User: The target is a bacterial zona occludens toxin N-terminal domain-containing protein, or possibly one domain of it: MIYLYSGTPGSGKSLHIARMIYNSLGAGYACICNFQIDLNKIHRNNGKFCYRDNEELTPSFLRAYSDSYFSELNLTVRKKEGRLRLFIDEAQLLFNARDWGQKGRNDWLSFFTQHRHLGYDIFLVAQFDRMLDRQIRSLIEYEYIHRKVNNFGKAGKILGILTLGQLFCCVKVWYPMKEKVGSEFFKCHKKYYSLYDTHIIFGQELQKPAPPETDATQDGDMGTPPSSGRPEGVAYT

The starting design is a 77-residue helical minibinder: MTEFQKRQIAMLDEQGLWDNLDSVIDQVKAKIIDMTPEEVEGVDPKALIALIERLFYENGLSEDFIEYMIKKMEGVL

The predicted pose of the binder on its target:
């Protein structure tokens, strides 16, 4: 499956992605990301985590990773599906609607059409779908549109006051037909935001020299982190 | 974090009422769980404040906390 996770800064999409990574590693899946997380914050990690920046994150690398990962497991193609989970934050940096595809375009398109065979589920993260090239958008199956609850009029602002600004919403859309198939309200949780909150700190301290203004979370991908004085990290499920 | 949020957190810590607030949040979440964003936007804000105030009293939040929270919410109207 190929997914798009979209929303404006502070819409909760980074929190939602962190929840998915936390649960995927706990379930024994492999996660490949173009951003760092704090693995020490994961209570049970039964999976594999792999970080590669955008220069190293190539179709060739992803094919080689799949071959190496499955060579030890001796699985059929159907049993490989969804075992590898690829998360691409700021996906417009790789698949920009304006400039994408002069070099390496066909390699990426070939990879995306073969992702099920290679065992990948793919999670593209961007503020808006139209930031991505049309050929990539044509391969998206579902979009999760993240919205700030405070933006739901006066009622939304009241809910924001009640919940300390820690309630978020996403709308699941079947992307080919733009059909809404559901929505979810979800709360901030320390075990999830600690992955990328510490990632920002680690990314600033441990990142290789990259453009200084392109930290994975600087575009406002994360929900508002809870401040000090919250009760136990599980209190808001 | 806003000064309102800091004061809100301080009151809850001093009074030991975090579980009581969480109960109110969960009950309100249950009422909106099946709503779309557009349906939530259409909720009458005065009716929502009245529901929240009733839930605050029913769940044992203190009068000074309730007055503080309701005053802030009424400022949205």
């Amino acid at each position: 499956m190929i997914y798009l996770y979209s929303g404006t800064p502070g819409s909760g999409k980074s929190l939602h992605i962190a929840r998915m990574i936390y649960n995927s590693l706990g379930a024994g899946y492999a996660c490949i990301c173009n951003f760092q997380i704090d693995l020490n914050k994961i209570h049970r990690n039964n999976g594999k985590f792999c970080y590669r920046d955008n220069e190293e994150l190539t179709p060739s690398f992803l094919r080689a990773y799949s071959d190496s990962y499955f060579s030890e497991l001796n699985l059929t193609v159907r049993k490989k599906e969804g075992r590898l989970r690829l998360f691409i934050d700021e996906a417009q940096l790789l698949f920009n609607a304006r400039d994408w595809g002069q070099k390496g375009r066909n390699d990426w398109l070939s990879f995306f059409t073969q992702h099920r065979h290679l065992g990948y589920d793919i999670f593209l993260v961007a503020q808006f779908d139209r930031m991505l090239d049309r050929q990539i958008r044509s391969l998206i199956e579902y979009e999760y549109i993240h919205r700030k609850v405070n933006n739901f009029g006066k009622a939304g602002k009241i809910l924001g006051i009640l919940t300390l600004g820690q309630l978020f919403c996403c709308v699941k859309v079947w992307y080919p037909m733009k059909e809404k198939v559901g929505s979810e309200f979800f709360k901030c949780h320390k075990k999830y935001y600690s992955l990328y909150d510490t990632h920002i700190i680690f990314g600033q301290e441990l990142q290789k020299p990259a453009p200084p203004e392109t930290d994975a979370t600087q575009d406002g991908d994360m929900g508002t982190p809870p401040s000090s004085g919250r009760p136990e990290g599980v209190a808001y499920t | 974090m806003t000064e309102f949020q800091k004061r809100q957190i301080a009151m809850l810590d001093e009074q030991g009422l975090w579980d009581n607030l969480d109960s109110v949040i969960d009950q309100v979440k249950a009422k909106i769980i099946d709503m779309t964003p557009e349906e939530v936007e259409g909720v009458d804000p005065k009716a929502l404040i009245a529901l929240i105030e009733r839930l605050f009293y029913e769940n044992g939040l203190s009068e000074d906390f309730i007055e503080y929270m309701i005053k802030k919410m009424e400022g949205v109207l």

Where does it sit?

Expert: It covers a largely hydrophobic target helix, Lys154 to Thr163, along with nearby loops and a strand carrying Ser183, Phe185 and Lys187. All structures and binding effects here are predicted by computation, and none is measured. Residues numbered up to 77 below are the binder's; higher numbers are the target's.

User: What does I33P/V40A/P45R do to the starting design?

Expert: This mutant is expected to hurt binding badly. Originally, Val40 in helix 3 rests against the target's Phe152 and Phe185, Pro45 meets Lys154, and loop residue Ile33 grazes Phe185. The mutant has no reliable placement. Alanine may underfill the aromatic patch, proline may distort the loop and arginine may repel Lys154, but their effects cannot be separated.

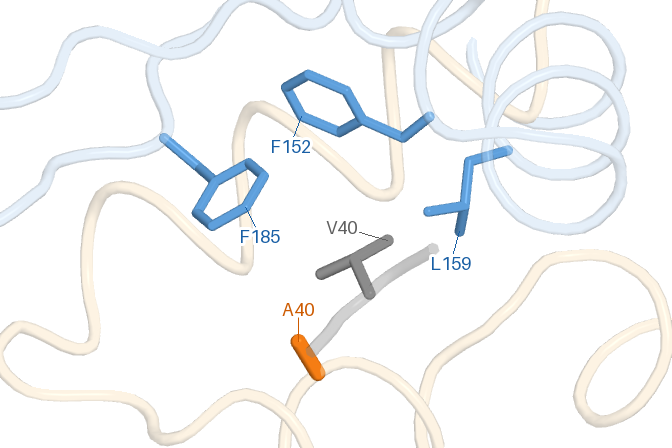
V40A overlaid on the earlier pose near Phe152, Leu159 and Phe185, with the old side chain gray, the new one orange and target residues blue. These views use one predicted model apiece and draw its polar contacts as dashes; some don't hold up in repeat predictions, and the text doesn't count them.

User: What about D26Y/E38Q/L77T?

Expert: The calculation strongly disfavors it. Asp26 in helix 2 and Glu38 in helix 3 form salt bridges with the target's Lys187 and Lys180, while terminal Leu77 only brushes Lys154. No dependable complex emerges, plausibly because both acids become neutral.

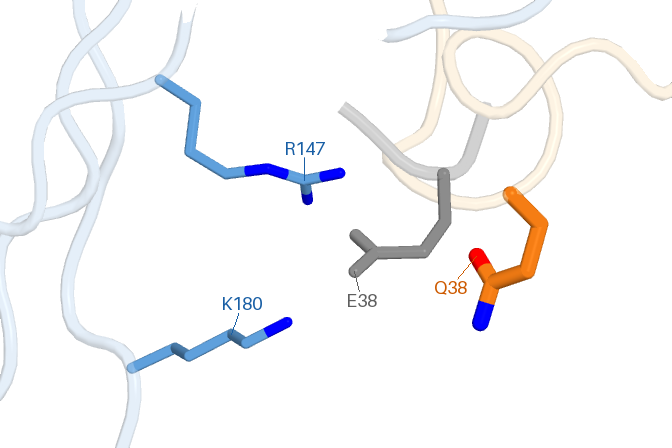
E38Q overlaid on the earlier pose beside Arg147 and Lys180.

User: And I9Q/W18L?

Expert: It too is expected to hurt severely. Trp18 in helix 2 lies against the target's Leu164, which Ile9 in helix 1 just reaches. The mutant's position is uncertain. A polar glutamine and a smaller leucine may cover Leu164 poorly or loosen the binder's own fold.

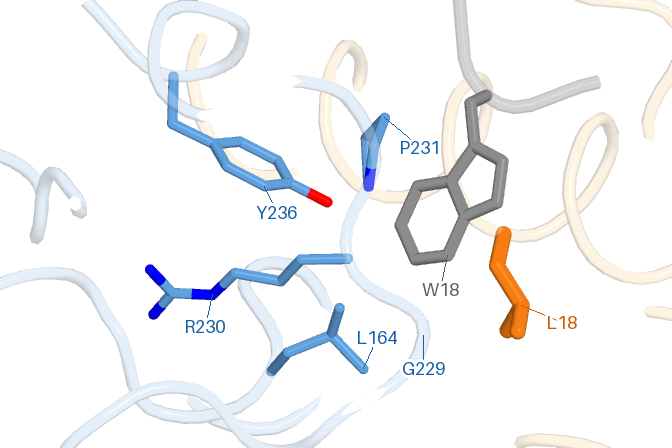
W18L overlaid on the earlier pose near Leu164, Arg230 and Pro231.

User: How does D22L fare?

Expert: It is heavily disfavored by the calculation. Asp22 in helix 2 has no consistent partner on the target, whereas Leu22 grazes Lys187 in a repositioned binder. Losing a negative charge near that lysine may matter, but the contacts alone don't explain so large a drop.

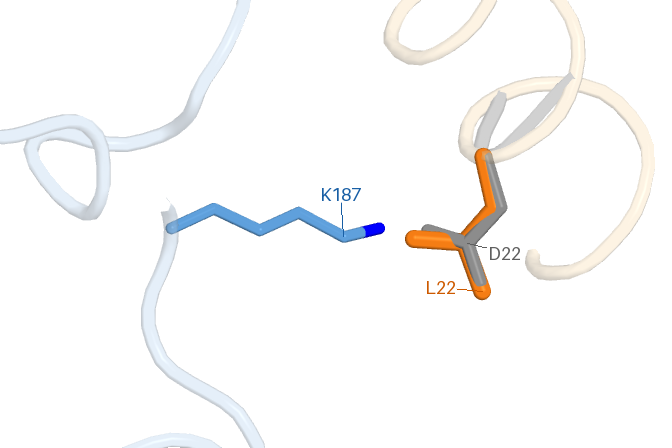
D22L beside Lys187, with the old binder overlaid on the new pose.

User: What happens with D22E/E38P/E41R?

Expert: Together they are expected to hurt a great deal. Position 22 stays acidic, but Glu38 gives up its charge pairing with the target's Lys180, and Glu41, which lies against Phe152, turns positive. Proline may also disturb helix 3. With no trustworthy pose, the cause remains open.

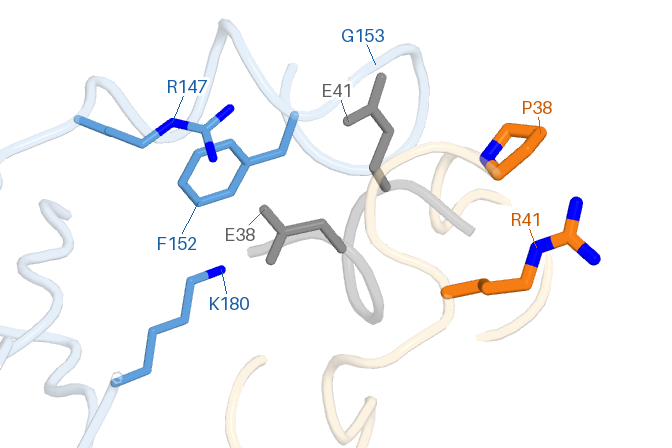
E41R and E38P overlaid on the earlier pose near Arg147, Phe152 and Lys180.

User: And I25D/F56Y/M73V?

Expert: The calculation disfavors this mutant by a wide margin. Ile25, Phe56 and Met73, from helices 2, 4 and 5, converge on the target's Leu162; Ile25 also meets Thr163, and Met73 meets Ile158 and Ile161. The mutant finds no convincing position. A charge, a hydroxyl and a shorter side chain probably suit this oily cluster poorly.

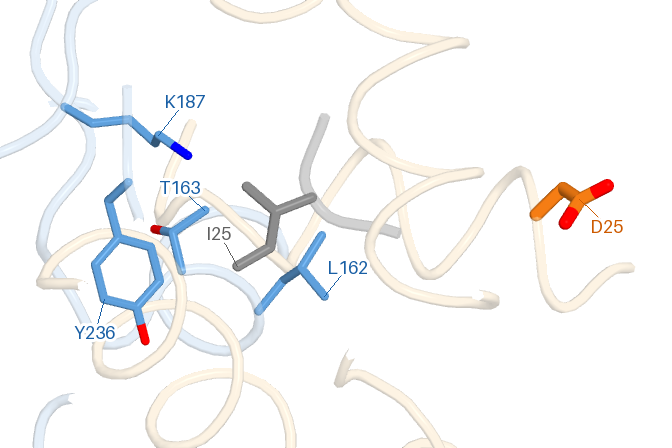
I25D overlaid on the earlier pose near Leu162, Thr163 and Lys187.

User: What does K29H/T36S/M69Q do?

Expert: It is expected to help, and becomes the best design so far. In helix 2, Lys29 only skims the target's Phe185, whereas His29 hydrogen-bonds to its backbone. Loop residue Ser36 gains light contact with Ser183 and Phe185. Gln69 in helix 5 touches Ile161 less than methionine does, and the Pro37–Val171 and Val40–Phe152 contacts fade. The hydrogen bond is a plausible source of the gain, though no mutant isolates it.

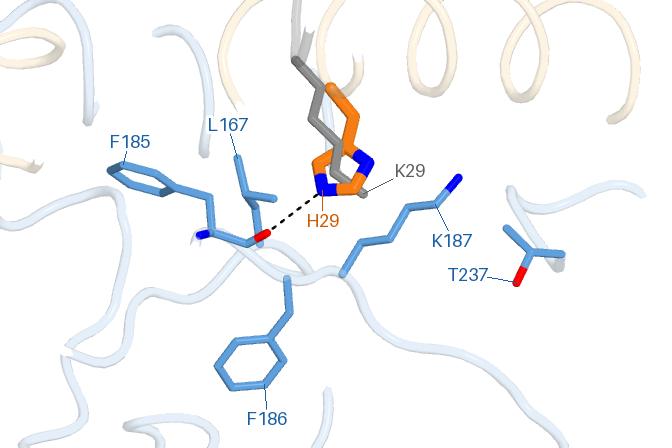
K29H beside Leu167, Phe185, Phe186 and Lys187.

User: With those carried forward, what about L21H?

Expert: The calculation is essentially indifferent, so Leu21 stays. This helix 2 leucine brushes the target's Leu162 and Leu164; histidine presses against both and hydrogen-bonds to the Leu162 backbone. However, the binder moves, gaining an Asp22–Lys187 salt bridge while losing Phe4 and Gln8 contacts with Ile161 and the Ile25–Leu162 contact. Gains and losses seem to cancel.

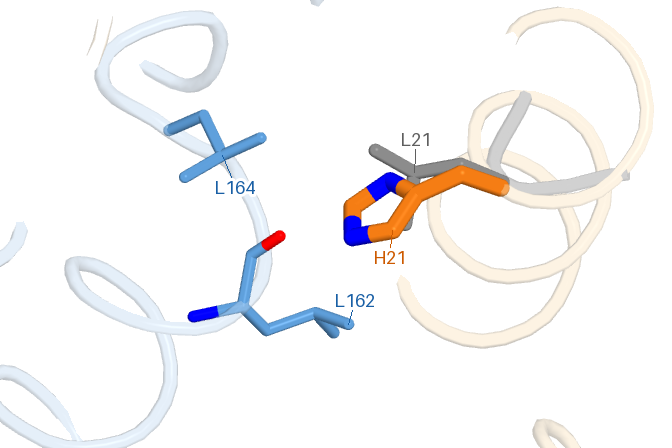
L21H beside Leu162 and Leu164, with the old binder overlaid on the new pose.

User: How about Q8M/M35Y/V40L?

Expert: This combination is expected to hurt considerably. Met8 in helix 1 still meets the target's Leu164 but lacks glutamine's hydrogen bond to the Ile161 backbone. Tyr35, like the loop methionine it replaces, only skims Ser183 and Phe185. Leu40 adds Phe152 and Leu159 to valine's contact with Phe185, yet the binder shifts and Ile25, Glu41 and Lys72 lose contacts. The extra bulk may displace it.

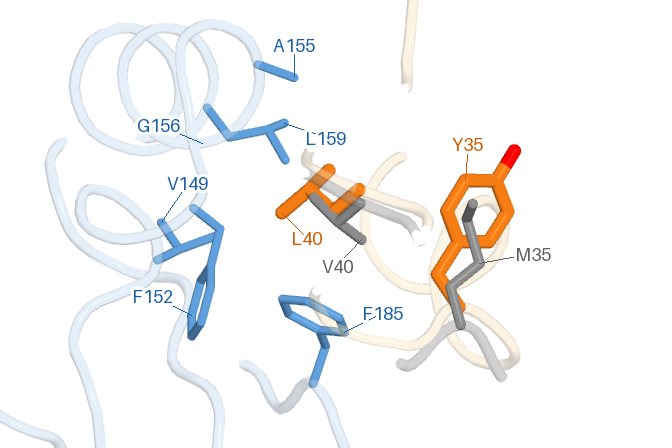
V40L and M35Y near Phe152, Ala155, Leu159 and Phe185.

User: And D19K/M35Q?

Expert: It is sharply disfavored by the calculation. Position 19 in helix 2 has no lasting target contact with either charge, and Gln35 loses methionine's light touch on Ser183 and Phe185. The binder resettles toward Gln166 and Lys187, giving up contacts with Ile161 and Leu162. Glutamine may be too polar beside Phe185, though the charge reversal could also contribute.

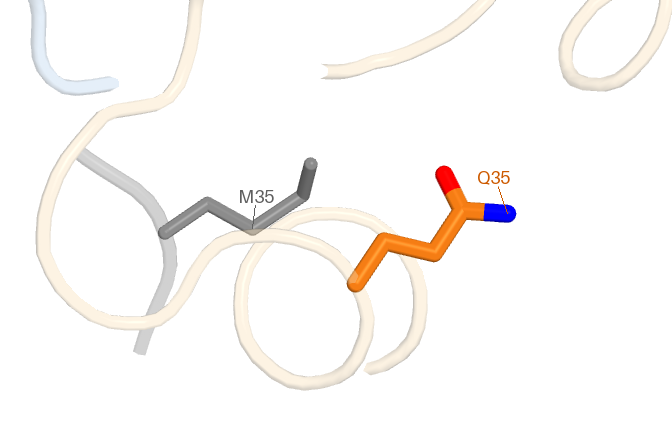
M35Q with the old binder overlaid on the new pose, and no target residue close enough to draw.

User: What does I25M change?

Expert: It is expected neither to help nor to hurt, and Ile25 is retained. Methionine preserves isoleucine's contacts with the target's Leu162 and Thr163 and also reaches Lys187. Either hydrophobic side chain appears adequate here.

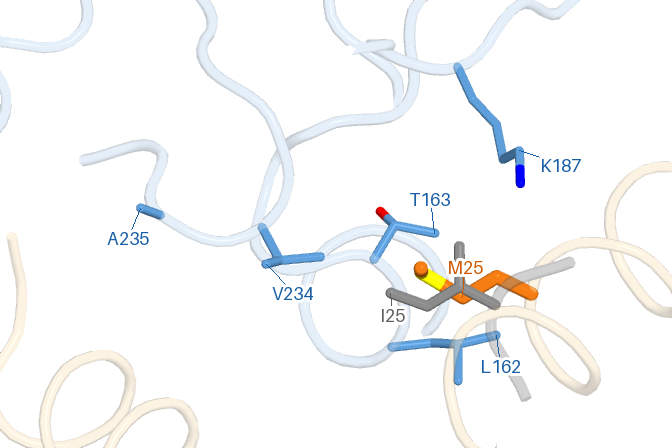
I25M beside Leu162, Thr163 and Lys187.

User: What about S36D/L48K?

Expert: The calculation strongly disfavors the pair, and yields no reliable complex. Leu48 in helix 4 nestles among the target's Ala155, Ile158 and Leu159, where burying a lysine would probably be costly. Aspartate adds another charge where Ser36 brushes Ser183 and Phe185, so either substitution could contribute.

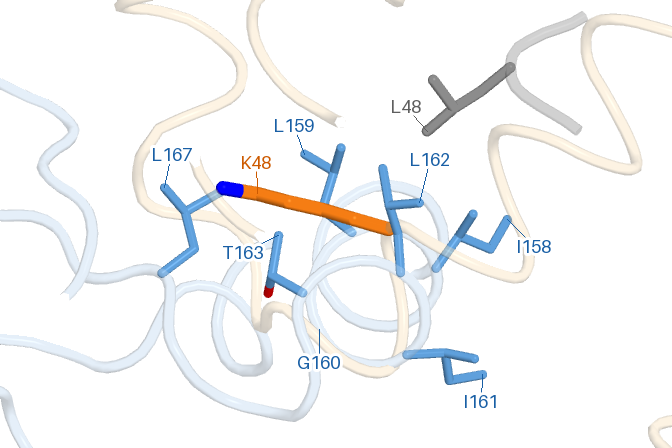
L48K overlaid on the earlier pose near Ile158, Leu159 and Leu162.

User: And M35W?

Expert: This substitution is favored by the calculation and joins the best design so far. Where methionine makes glancing contacts, Trp35 lies against the target's Phe185, and its backbone hydrogen-bonds to Ser183. Ile33 gains a backbone-to-backbone hydrogen bond with Phe185, and Pro37 meets Cys169 and Val171. The broad indole ring probably seats the loop along the strand. The earlier Tyr35 makes no such close contact, though it comes with other substitutions.

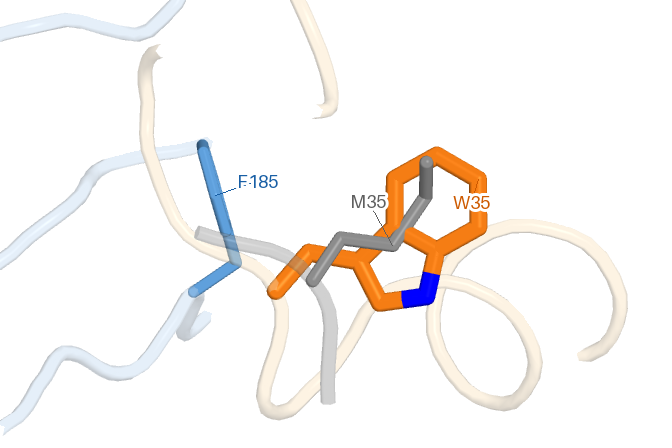
M35W beside Phe185.

User: Keeping Trp35, what does I9K do?

Expert: It is expected to hurt badly, leaving the binder's placement uncertain. Ile9 has no persistent target contact in the best design so far, so the contacts don't explain this. It may help hold helix 1 in place, which would also fit the earlier mutant containing Gln9.

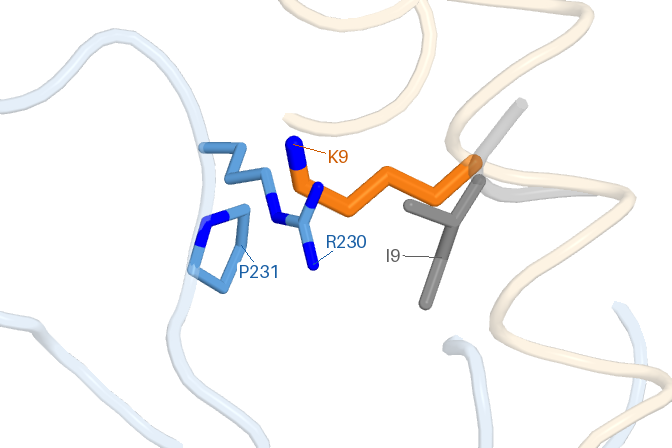
I9K overlaid on the earlier pose near Arg230 and Pro231.

User: How does S36F/F56H fare?

Expert: The calculation disfavors it heavily. Ser36 sits lightly against the target's Ser183 and Phe185, and Phe56 covers Leu162; the mutant has no dependable pose. Phenylalanine may crowd the loop, while the more polar histidine may shield Leu162 poorly.

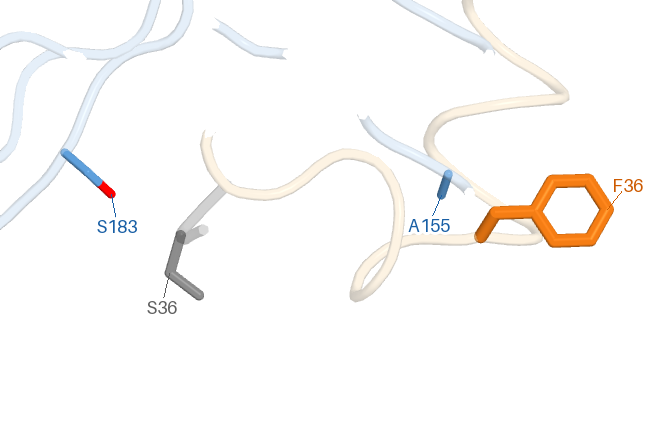
S36F overlaid on the earlier pose near Ala155 and Ser183.

User: What about D34E?

Expert: This is expected to hurt substantially. Loop residue Asp34 grazes the target's Ser183, and glutamate loses that touch. The binder moves toward Gln166 and Lys187, shedding the Gln8–Ile161, Trp18–Leu164 and Ile25–Leu162 contacts. The charge is unchanged, so the shorter aspartate may help shape the loop, although the contacts leave the size of the effect unexplained.

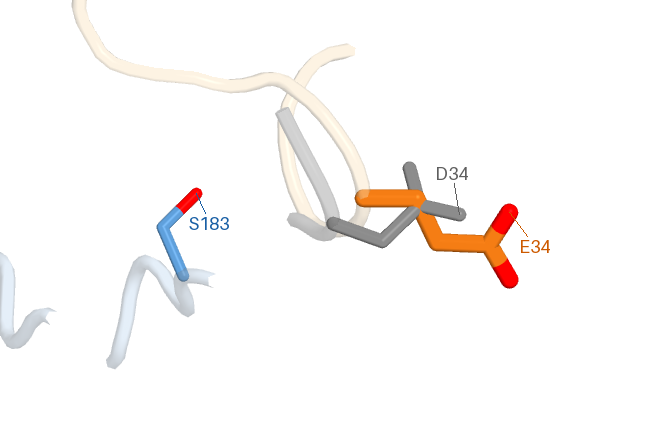
D34E beside Ser183.

User: And I33R/I52F?

Expert: The pair is expected to help, giving a new best design so far. Arg33 keeps the backbone hydrogen bond with the target's Phe185. In helix 4, Ile52 meets only Leu162, whereas Phe52 spans Leu159, Leu162 and Thr163. The binder adjusts: Gln5 and Ile9 reach Leu164, Trp18 trades Leu164 for Gln166, and Phe4 and Gln8 release Ile161. Fuller hydrophobic coverage by the ring is a likely explanation, but neither substitution is tested alone.

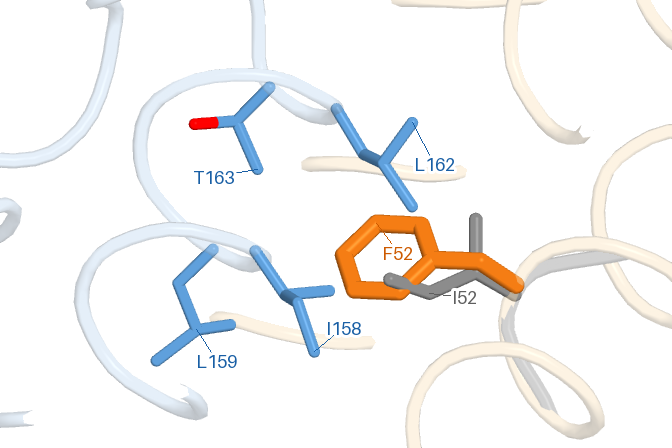
I52F beside Ile158, Leu159, Leu162 and Thr163, with the old binder overlaid on the new pose.

User: Which design is best overall?

Expert: The one carrying K29H/I33R/M35W/T36S/I52F/M69Q, which the calculation favors far above the start, with a confidently predicted interface.

Its sequence is: MTEFQKRQIAMLDEQGLWDNLDSVIDQVHAKIRDWSPEEVEGVDPKALIALFERLFYENGLSEDFIEYQIKKMEGVL

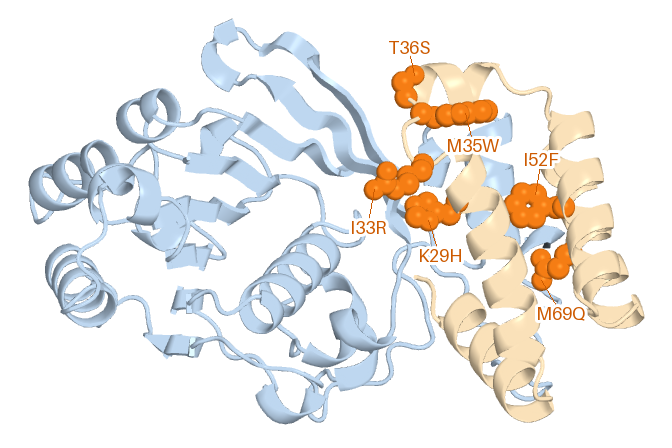
The whole final complex, with the target pale blue, the binder pale orange and side chains that differ from the start as orange spheres.

User: What does this target want from a binder?

Expert: The predictions favor hydrophobic coverage of the target's helix, especially Ile158, Leu159 and Leu162, by Leu48, Ile49, Phe52, Phe56, Met73 and Val76. Isoleucine or methionine serves at neighboring position 25.

Along the strand, they favor Trp35 against Phe185, with hydrogen bonds from His29 and the backbone of residues 33 and 35. Ile32, Pro37 and Val40 complete the hydrophobic contact around Phe185 and Phe152. At the rim, the favored design pairs Asp22 and Asp26 with Lys187, and Glu38 with Lys180.

The predictions argue against removing those acids, adding charge or polarity to the hydrophobic center, or putting bulky or charged residues at position 36, though much of that evidence comes from combined substitutions. They also favor keeping Ile9 and Asp34, where even light or absent target contact does not make a position free to change.